# Mutating a minibinder against a Bacteroidota phosphoesterase

The target was a phosphoesterase from Bacteroidota.

Target sequence: MKIGIISDTHNFLPDTAERYLKKCDEIWHAGDIGSLDLLNKIKNISFTRAVSGNIDGEIVRSEVNEFEFFKIKNIKILIIHIAGKIKVYNAKTRNLIRKNKPDILVCGHSHILKVANDEKFNLLYINPGAAGKVGFQREKTMIIFNIKKRIEDMQVIKLYK

Starting binder: EYVELELDGDDAIVRIPQSAFDALQGWENTLEIDRDEETSPEEFYALVQEQFEEMEKKRKAAQ

Predicted complex (target, then binder):
């Protein structure tokens, strides 16, 4: 199962990112989507799991939850836009981690691409960075990998347009 | 080398081989790209590659 991971699109999805996502079985969006039109565009590409971010208004928030927890092939995934600092997390995220014991935590917000092992909570921390045009952070990125018995074939993609 | 670069037009696709990915998960290793300036594809590749080199150095030093 091929997964495309994006975040912080802020109502902009690069055309090449759309092309990469078309090859994915699922798209995970870690929040700050920007508009209902963009959310629907992403859903029309492939099966989408999306959460709301801090910039998302009431219309988008009516269509997505603040977090998502689910399983793929016994791998447990938590998606939440604002997780706090790795190994510490904010209170909401820490409570969800203790309750659900995710193997993978996916977040956004910082616009900083990060993949790290959290040995304290026994999870893989993933922030795909921002895929859209945002702030002073210039690295637009996304992540693709396969889920089989484990994560395989990870690709980190720098988007230039 | 620890990672592989593929160019797709202007975009840089950096593939992480399974051995490099496993090194990331085995210890206190982190891949993080936090830049104030846009990189070239080759610079982006070098940043990712460099971090996996650092991860391997730390892994060997801890053994």
């Amino acid at each position: 199962m091929k997964i495309g991971i994006i975040s912080d699109t802020h109502n902009f999805l690069p055309d090449t990112a759309e092309r990469y996502l078309k090859k994915c079985d699922e798209i995970w969006h870690a929040g700050d989507i920007g508009s209902l039109d963009l959310l629907n565009k992403i859903k029309n590409i492939s099966f989408t799991r999306a959460v709301s971010g801090n910039i998302d208004g009431e219309i988008v928030r009516s269509e997505v939850n603040e977090f998502e927890f689910f399983k793929i092939k016994n791998i447990k995934i938590l998606i939440i836009h604002i997780a706090g600092k790795i190994k510490v997390y904010n209170a909401k995220t820490r409570n969800l981690i203790r309750k659900n014991k995710p193997d993978i935590l996916v977040c956004g917000h910082s616009h900083i691409l990060k993949v790290a092992n959290d040995e304290k909570f026994n999870l893989l921390y993933i922030n795909p960075g921002a895929a859209g045009k945002v702030g002073f952070q210039r690295e637009k990125t996304m992540i693709i990998f396969n889920i089989k018995k484990r994560i395989e074939d990870m690709q980190v993609i720098k988007l230039y347009k | 080398e620890y990672v592989e670069l593929e160019l797709d037009g202007d975009d840089a696709i950096v593939r992480i081989p399974q051995s490099a990915f496993d090194a990331l998960q085995g210890w206190e290793n982190t891949l993080e790209i936090d830049r104030d300036e846009e990189t070239s594809p080759e610079e982006f590749y070098a940043l990712v590659q460099e971090q996996f080199e650092e991860m391997e150095k730390k892994r060997k030093a801890a053994q």

Every structure and binding outcome here was computed, and none was measured.

## Gln18Tyr

We began in the binder's first helix, where Gln18 lay against the target's Arg150 and Glu152 and hydrogen-bonded to the backbone of Ile151. With tyrosine there, predicted binding was weaker. The ring kept both neighbors and hydrogen-bonded to Arg150, but the bond to Ile151 disappeared. Glutamine's slender amide probably suited that backbone better.

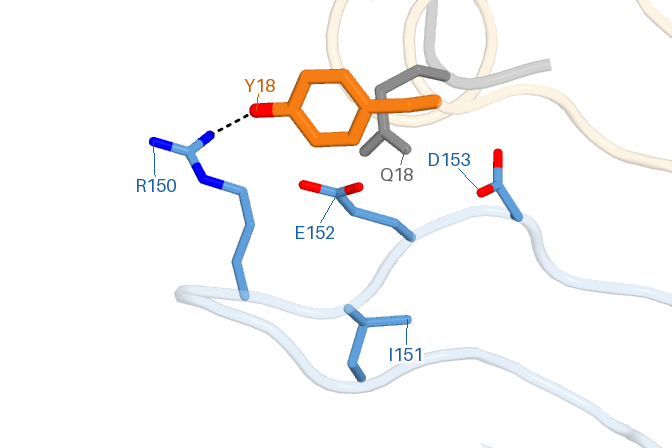
Gln18Tyr beside target Arg150, Ile151 and Glu152, with the old side chain gray, the new one orange and target residues blue. Each close-up shows one of several predicted models, with close polar atoms joined by dashes; only those that persist from model to model count as bonds in the text.

## Val14Thr

Val14, in the binder's second strand, paired backbone to backbone with target Val156. The threonine mutant underperformed in silico by a large margin. The pairing survived, so the contacts did not explain the drop. Threonine has nearly valine's shape, which suggested that a polar hydroxyl was unwelcome here.

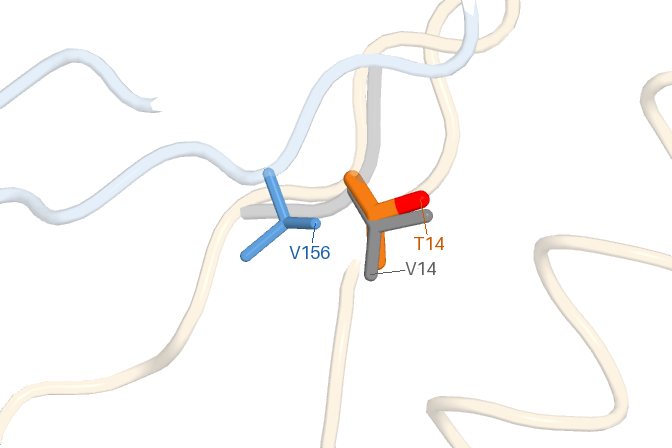
Val14Thr with target Val156.

## Glu28Lys

The binder's Glu28 sat in a loop, only grazing target Lys87 and Glu119. Reversing its charge was predicted to be neutral. Lysine merely brushed Glu119, so apparently neither long side chain engaged the target enough to matter.

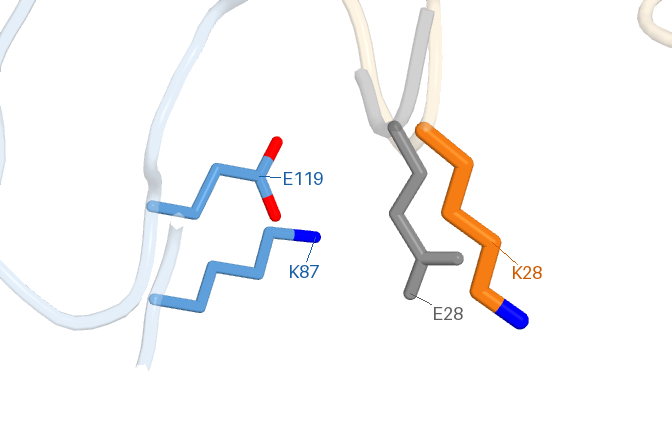
Glu28Lys near target Lys87 and Glu119.

## Asp8Glu

On the binder's first strand, Asp8 formed a salt bridge with target Arg19 and leaned on Tyr20, to which it also hydrogen-bonded. Lengthening it to glutamate left predicted binding about the same. Only the packing with Tyr20 remained, while binder Glu28 gained a salt bridge to target Lys87. The lost polar bonds were either offset or worth little.

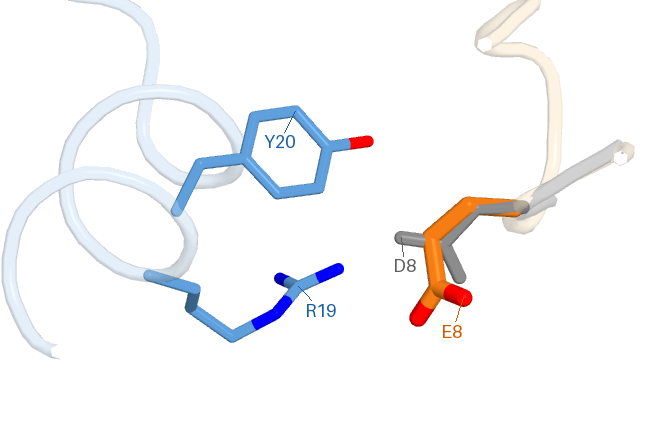
Asp8Glu beside target Arg19 and Tyr20.

## Thr39Ala

Thr39, in a binder loop, hydrogen-bonded through its backbone to target Glu139 and Tyr160, and its side chain also engaged Glu139. Alanine made no appreciable difference in silico. The backbone bonds persisted and binder Arg35 formed a salt bridge with Glu139, so the threonine side chain looked dispensable.

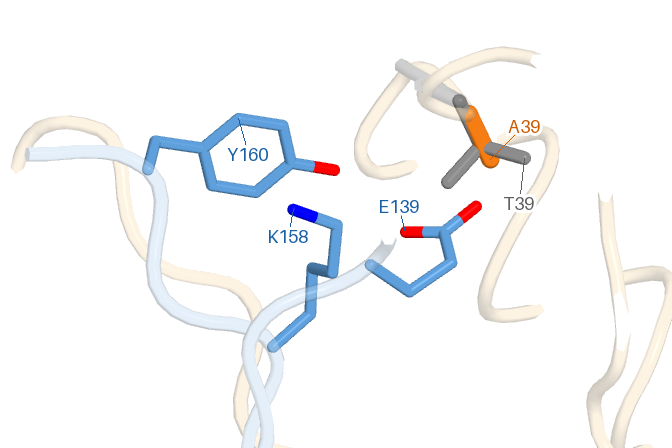
Thr39Ala among target Glu139, Lys158 and Tyr160.

## Ile33Gln + Glu37Tyr

Ile33, in the binder's third strand, rested against target Leu113 and paired with its backbone. Binder Glu37, in the following loop, skimmed target Arg138 and Glu139. Together the changes were computed to be strongly unfavorable. Neither new residue held a steady contact, and binder Thr39 lost its backbone bond to Glu139. A polar amide replacing a hydrophobic strand residue was a plausible cause, though the tyrosine could have contributed.

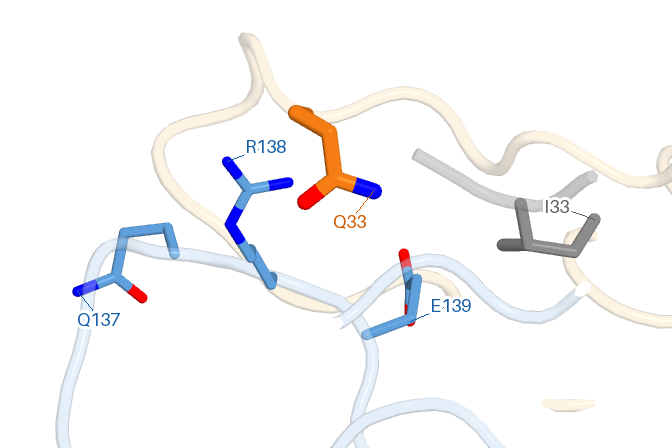
Ile33Gln, with the old binder laid onto the new pose and target Gln137, Arg138 and Glu139 drawn.

## Arg15Tyr

Back on the binder's second strand, Arg15 lay along target Gln155. The tyrosine mutant underperformed the working design in silico. It still touched Gln155, and the contacts offered no clear reason for the decline.

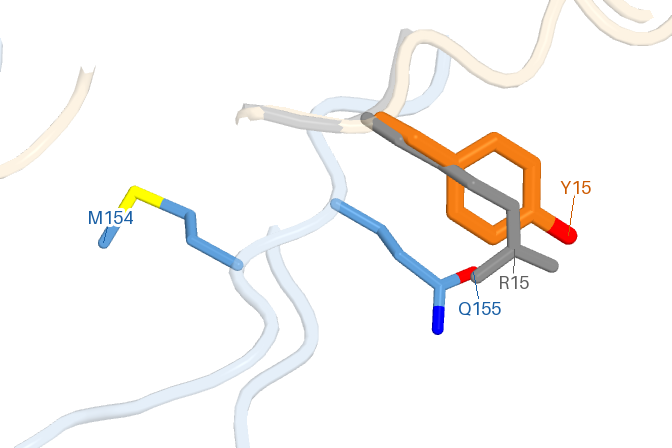
Arg15Tyr beside target Met154 and Gln155.

## Phe21Met

From the binder's first helix, Phe21 reached a hydrophobic patch made of target Leu124, Ile151 and Met154. Methionine was predicted to be deleterious. It retained only Met154, and binder Gln18 lost its bond to the Ile151 backbone. A thin, flexible chain probably could not cover the patch as the broad ring had.

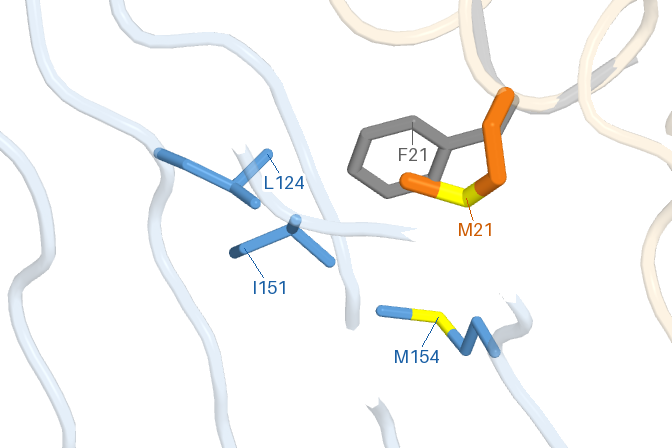
Phe21Met with target Leu124, Ile151 and Met154.

## Val14Ile

This mutant returned to binder Val14, the backbone partner of target Val156. With isoleucine, predicted binding was essentially unchanged. The pairing held, although binder residues 39 to 41 lost contact with target Tyr160. Set beside threonine, this suggested that the position needed a nonpolar side chain and had room for an extra carbon.

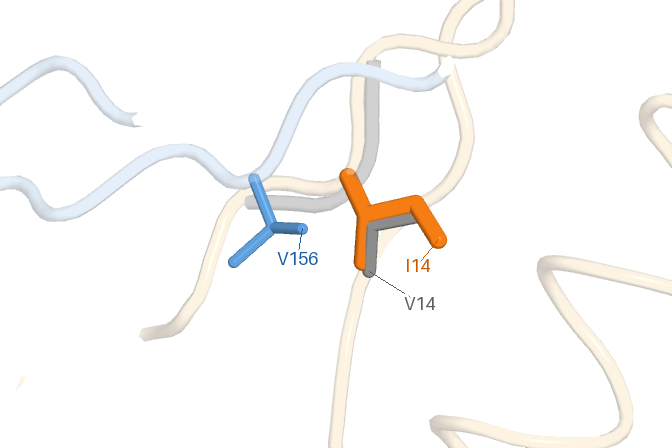
Val14Ile with target Val156.

## Glu28Asp

Here the binder's Glu28, at the fringe of target Lys87 and Glu119, was shortened by one carbon. The mutant outperformed in silico and became the working design. Asp28 formed a salt bridge with Lys87 and a backbone hydrogen bond to Glu119, despite approaching that residue's like charge. Its binder neighbors Trp27 and Asn29 gained backbone bonds to target Asn117.

The shorter side chain may have settled the whole loop against the target. The salt bridge alone seemed insufficient, since glutamate had formed it in other mutants without a predicted gain.

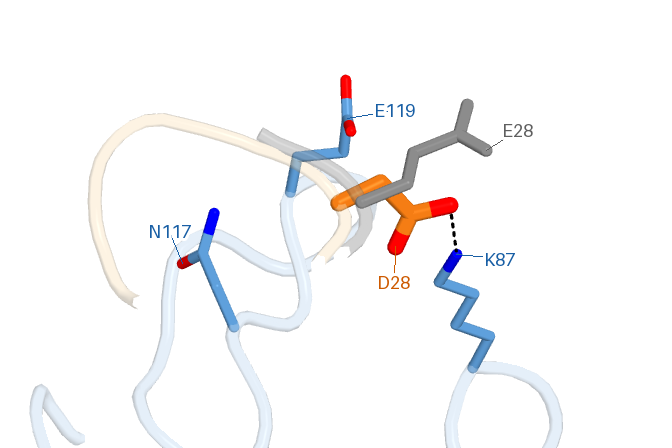
Glu28Asp among target Lys87, Asn117 and Glu119.

## Gln25Leu + Ser40Thr

In the binder's first helix, Gln25 made a backbone hydrogen bond to target Asn117, while the binder's loop residue Ser40 now only brushed target Lys158. The pair was predicted to be beneficial, and both changes joined Asp28 in the working design. Leu25 kept the Asn117 bond, and Thr40 made a backbone bond to target Tyr160. Binder Leu31 and Glu38 gained packing with target Leu113 and Lys158, respectively, though Asp28 lost its backbone bond to Glu119. The fit may have tightened, but neither change could be credited alone.

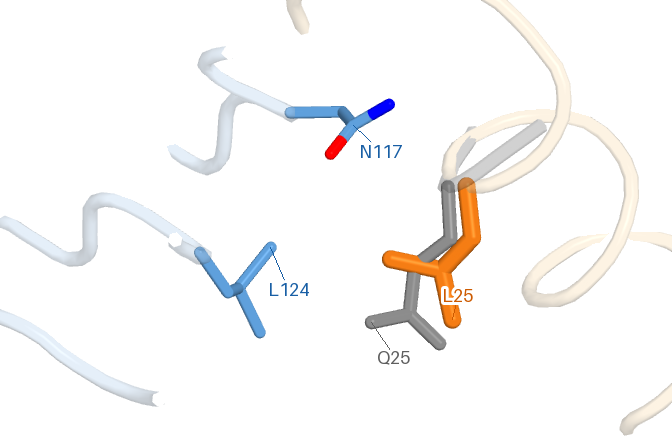
Gln25Leu near target Asn117 and Leu124.

## Thr39Leu

Binder Thr39 still held target Glu139 through side chain and backbone, and Tyr160 through backbone alone. Leucine was computed to be neutral, so threonine stayed. The backbone bonds survived and leucine lay against Glu139, without the hydroxyl's hydrogen bond. As with alanine, the main chain appeared to do the work.

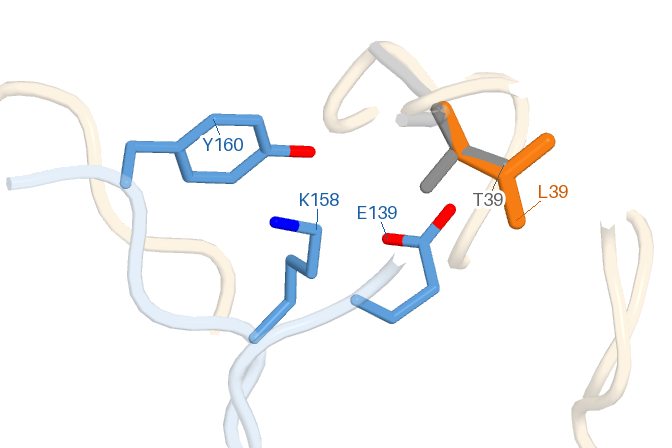
Thr39Leu among target Glu139, Lys158 and Tyr160.

## Asp8Gln + Glu32Thr

This mutant removed two binder acids: Asp8, which engaged target Arg19 and Tyr20, and Glu32 in the third strand, which touched target Ile112 and formed a salt bridge with Lys114. It performed on a par with the working design in silico and was not kept. Gln8 still touched Tyr20, and Thr32 hydrogen-bonded to Lys114. Neither salt bridge seemed essential, perhaps because water competes well for such charges.

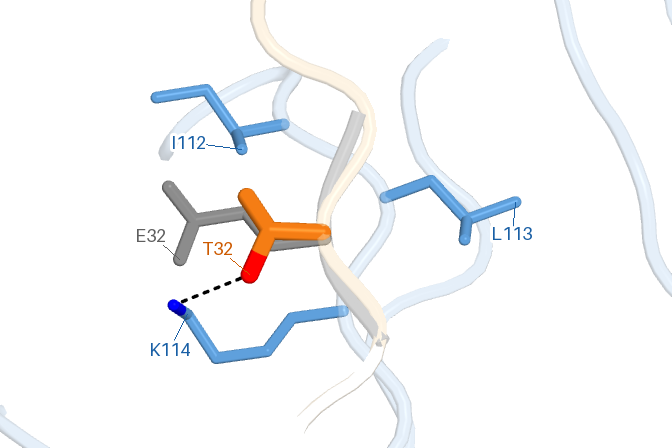
Glu32Thr beside target Ile112, Leu113 and Lys114.

## Asp28Gln + Asp34Glu

Both changes fell in binder loops, where Asp28 bridged to target Lys87 and lay against Glu119, and Asp34 touched target Ile112. Predicted binding was weaker. Glu34 kept its contact, but Gln28 scarcely reached Lys87, and binder Trp27 and Asn29 lost their bonds to target Asn117. That reversal of the earlier gains pointed toward position 28, without clearing Glu34.

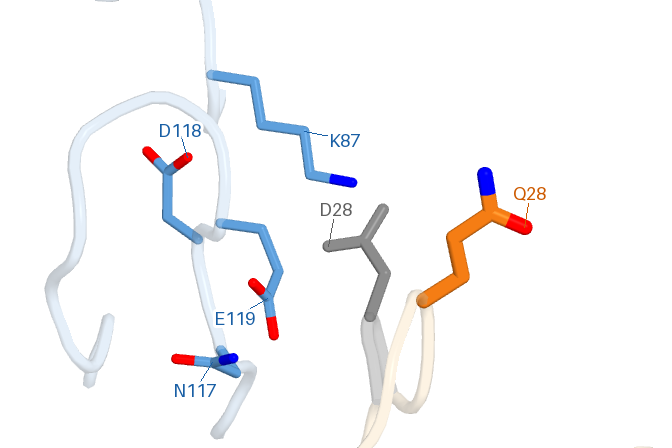
Asp28Gln near target Lys87, Asn117 and Glu119.

## Asp8Gln

Next, binder Asp8, with its bonds to target Arg19 and Tyr20, became glutamine on its own. The change was predicted to be neutral. Gln8 kept only the packing with Tyr20, and binder Ile13 slipped off that ring. The negative charge here seemed optional.

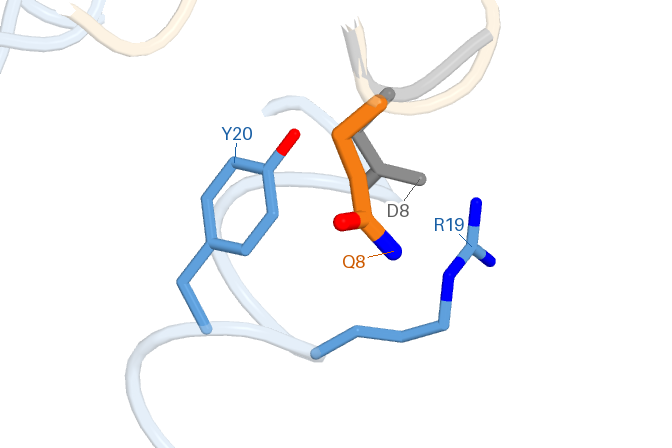
Asp8Gln beside target Arg19 and Tyr20.

## Leu31Ile

Leu31, in the binder's third strand, paired with the backbone of target Val115 and nestled against Leu113. Its isomer was computed to be unfavorable. Ile31 preserved the pairing but leaned on Val115 instead of Leu113, and binder Trp27 lost its bond to target Asn117. Branching closer to the backbone may have nudged the strand and the loop before it.

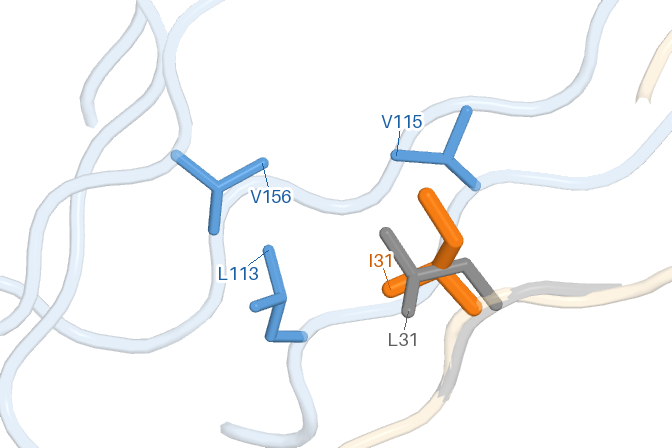
Leu31Ile among target Leu113, Val115 and Val156.

## Asp8Glu + Glu37Gln

This pair altered binder Asp8, the partner of target Arg19 and Tyr20, and binder Glu37, at the margin of target Arg138 and Glu139. Predicted binding hardly moved, and the working design stood. Glu8 did bridge to Arg19 this time, while Gln37 remained peripheral. Position 8 thus appeared tolerant with or without that bridge.

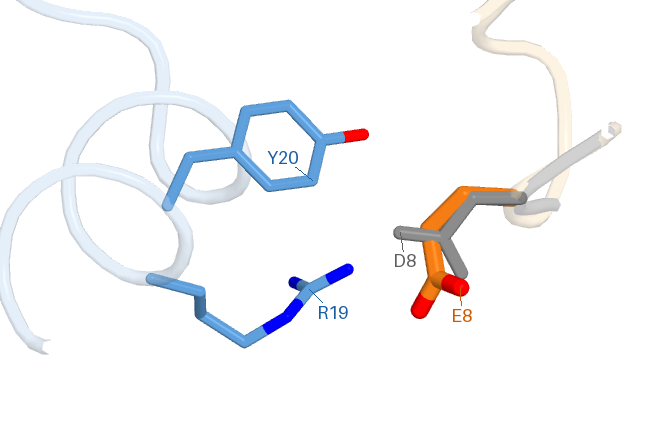
Asp8Glu with target Arg19 and Tyr20.

## Gly26Pro

Gly26, at the end of the binder's first helix, made only glancing contact with target Glu119. Proline underperformed in silico. It remained at the edge of target Asn117 and Glu119, so direct contacts explained little. Proline restricts the backbone and lacks an amide hydrogen, and it may have strained a turn that suited glycine.

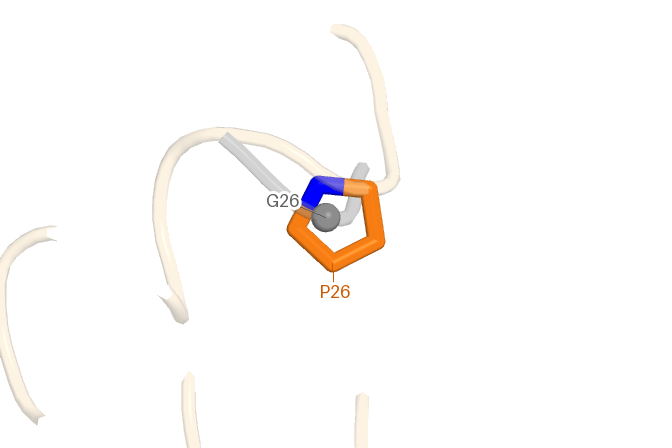
Gly26Pro, with no target residue close enough to be drawn.

## Asp11Gln + Ile33Asn

Asp11, in the binder's second strand, hydrogen-bonded to target Thr16, Tyr20 and the Tyr160 backbone, and also touched Leu159. Binder Ile33 paired with and rested against target Leu113. The combination was predicted to be deleterious. Gln11 lost the bonds to Thr16 and Tyr20. Asn33 kept its Leu113 contacts and added a hydrogen bond to target Glu139, but binder Leu31 came away from Leu113. Either the missing bonds or the added polarity beside Leu113 could have been responsible.

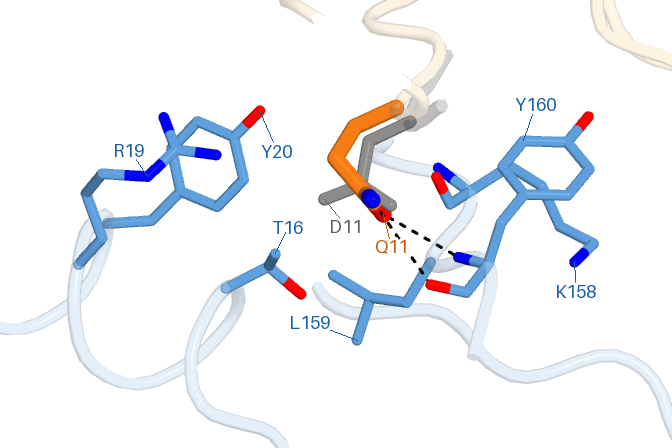
Asp11Gln among target Thr16, Tyr20, Leu159 and Tyr160.

## What this target wants from a binder

The best design carried Gln25Leu + Glu28Asp + Ser40Thr. It outperformed the starting binder in silico, and its interface was predicted with confidence.

Final binder: EYVELELDGDDAIVRIPQSAFDALLGWDNTLEIDRDEETTPEEFYALVQEQFEEMEKKRKAAQ

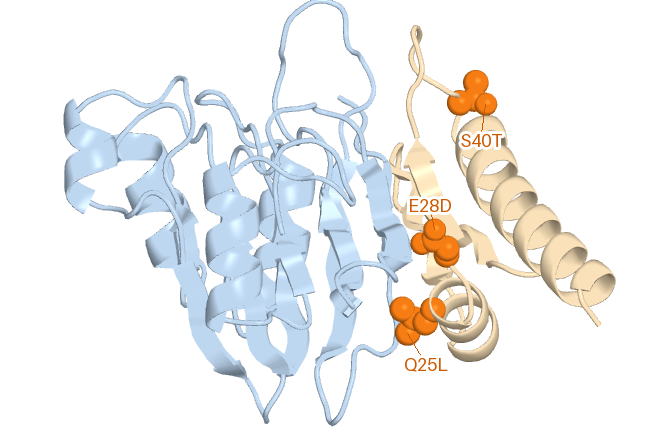
The final complex, with the target pale blue, the binder pale orange and the side chains that differ from the start as orange spheres.

The predictions favored a binder that paired with two target strands. Binder Ala12, Val14 and Ile16 ran along target Lys158, Val156 and Met154, while binder Asn29, Leu31 and Ile33 ran along target Asn117, Val115 and Leu113. Around these pairings they favored hydrophobic binder side chains: valine or isoleucine at 14, phenylalanine at 21 over the target's Leu124 patch, leucine at 31 and probably isoleucine at 33.

Among the binder's polar positions, they favored a short acid at 28 facing target Lys87, glutamine at 18 for the target's Ile151 backbone and, less certainly, aspartate at 11. Leu25 and Thr40 were supported only as a pair. Positions 8 and 39 tolerated every replacement tried.

The changes to avoid, by these predictions, were a hydroxyl at binder position 14 above all, then tyrosine at 15 or 18, methionine at 21, proline at 26 and isoleucine at 31. Polar amides at 33 were also suspect, although they were tried only alongside other changes.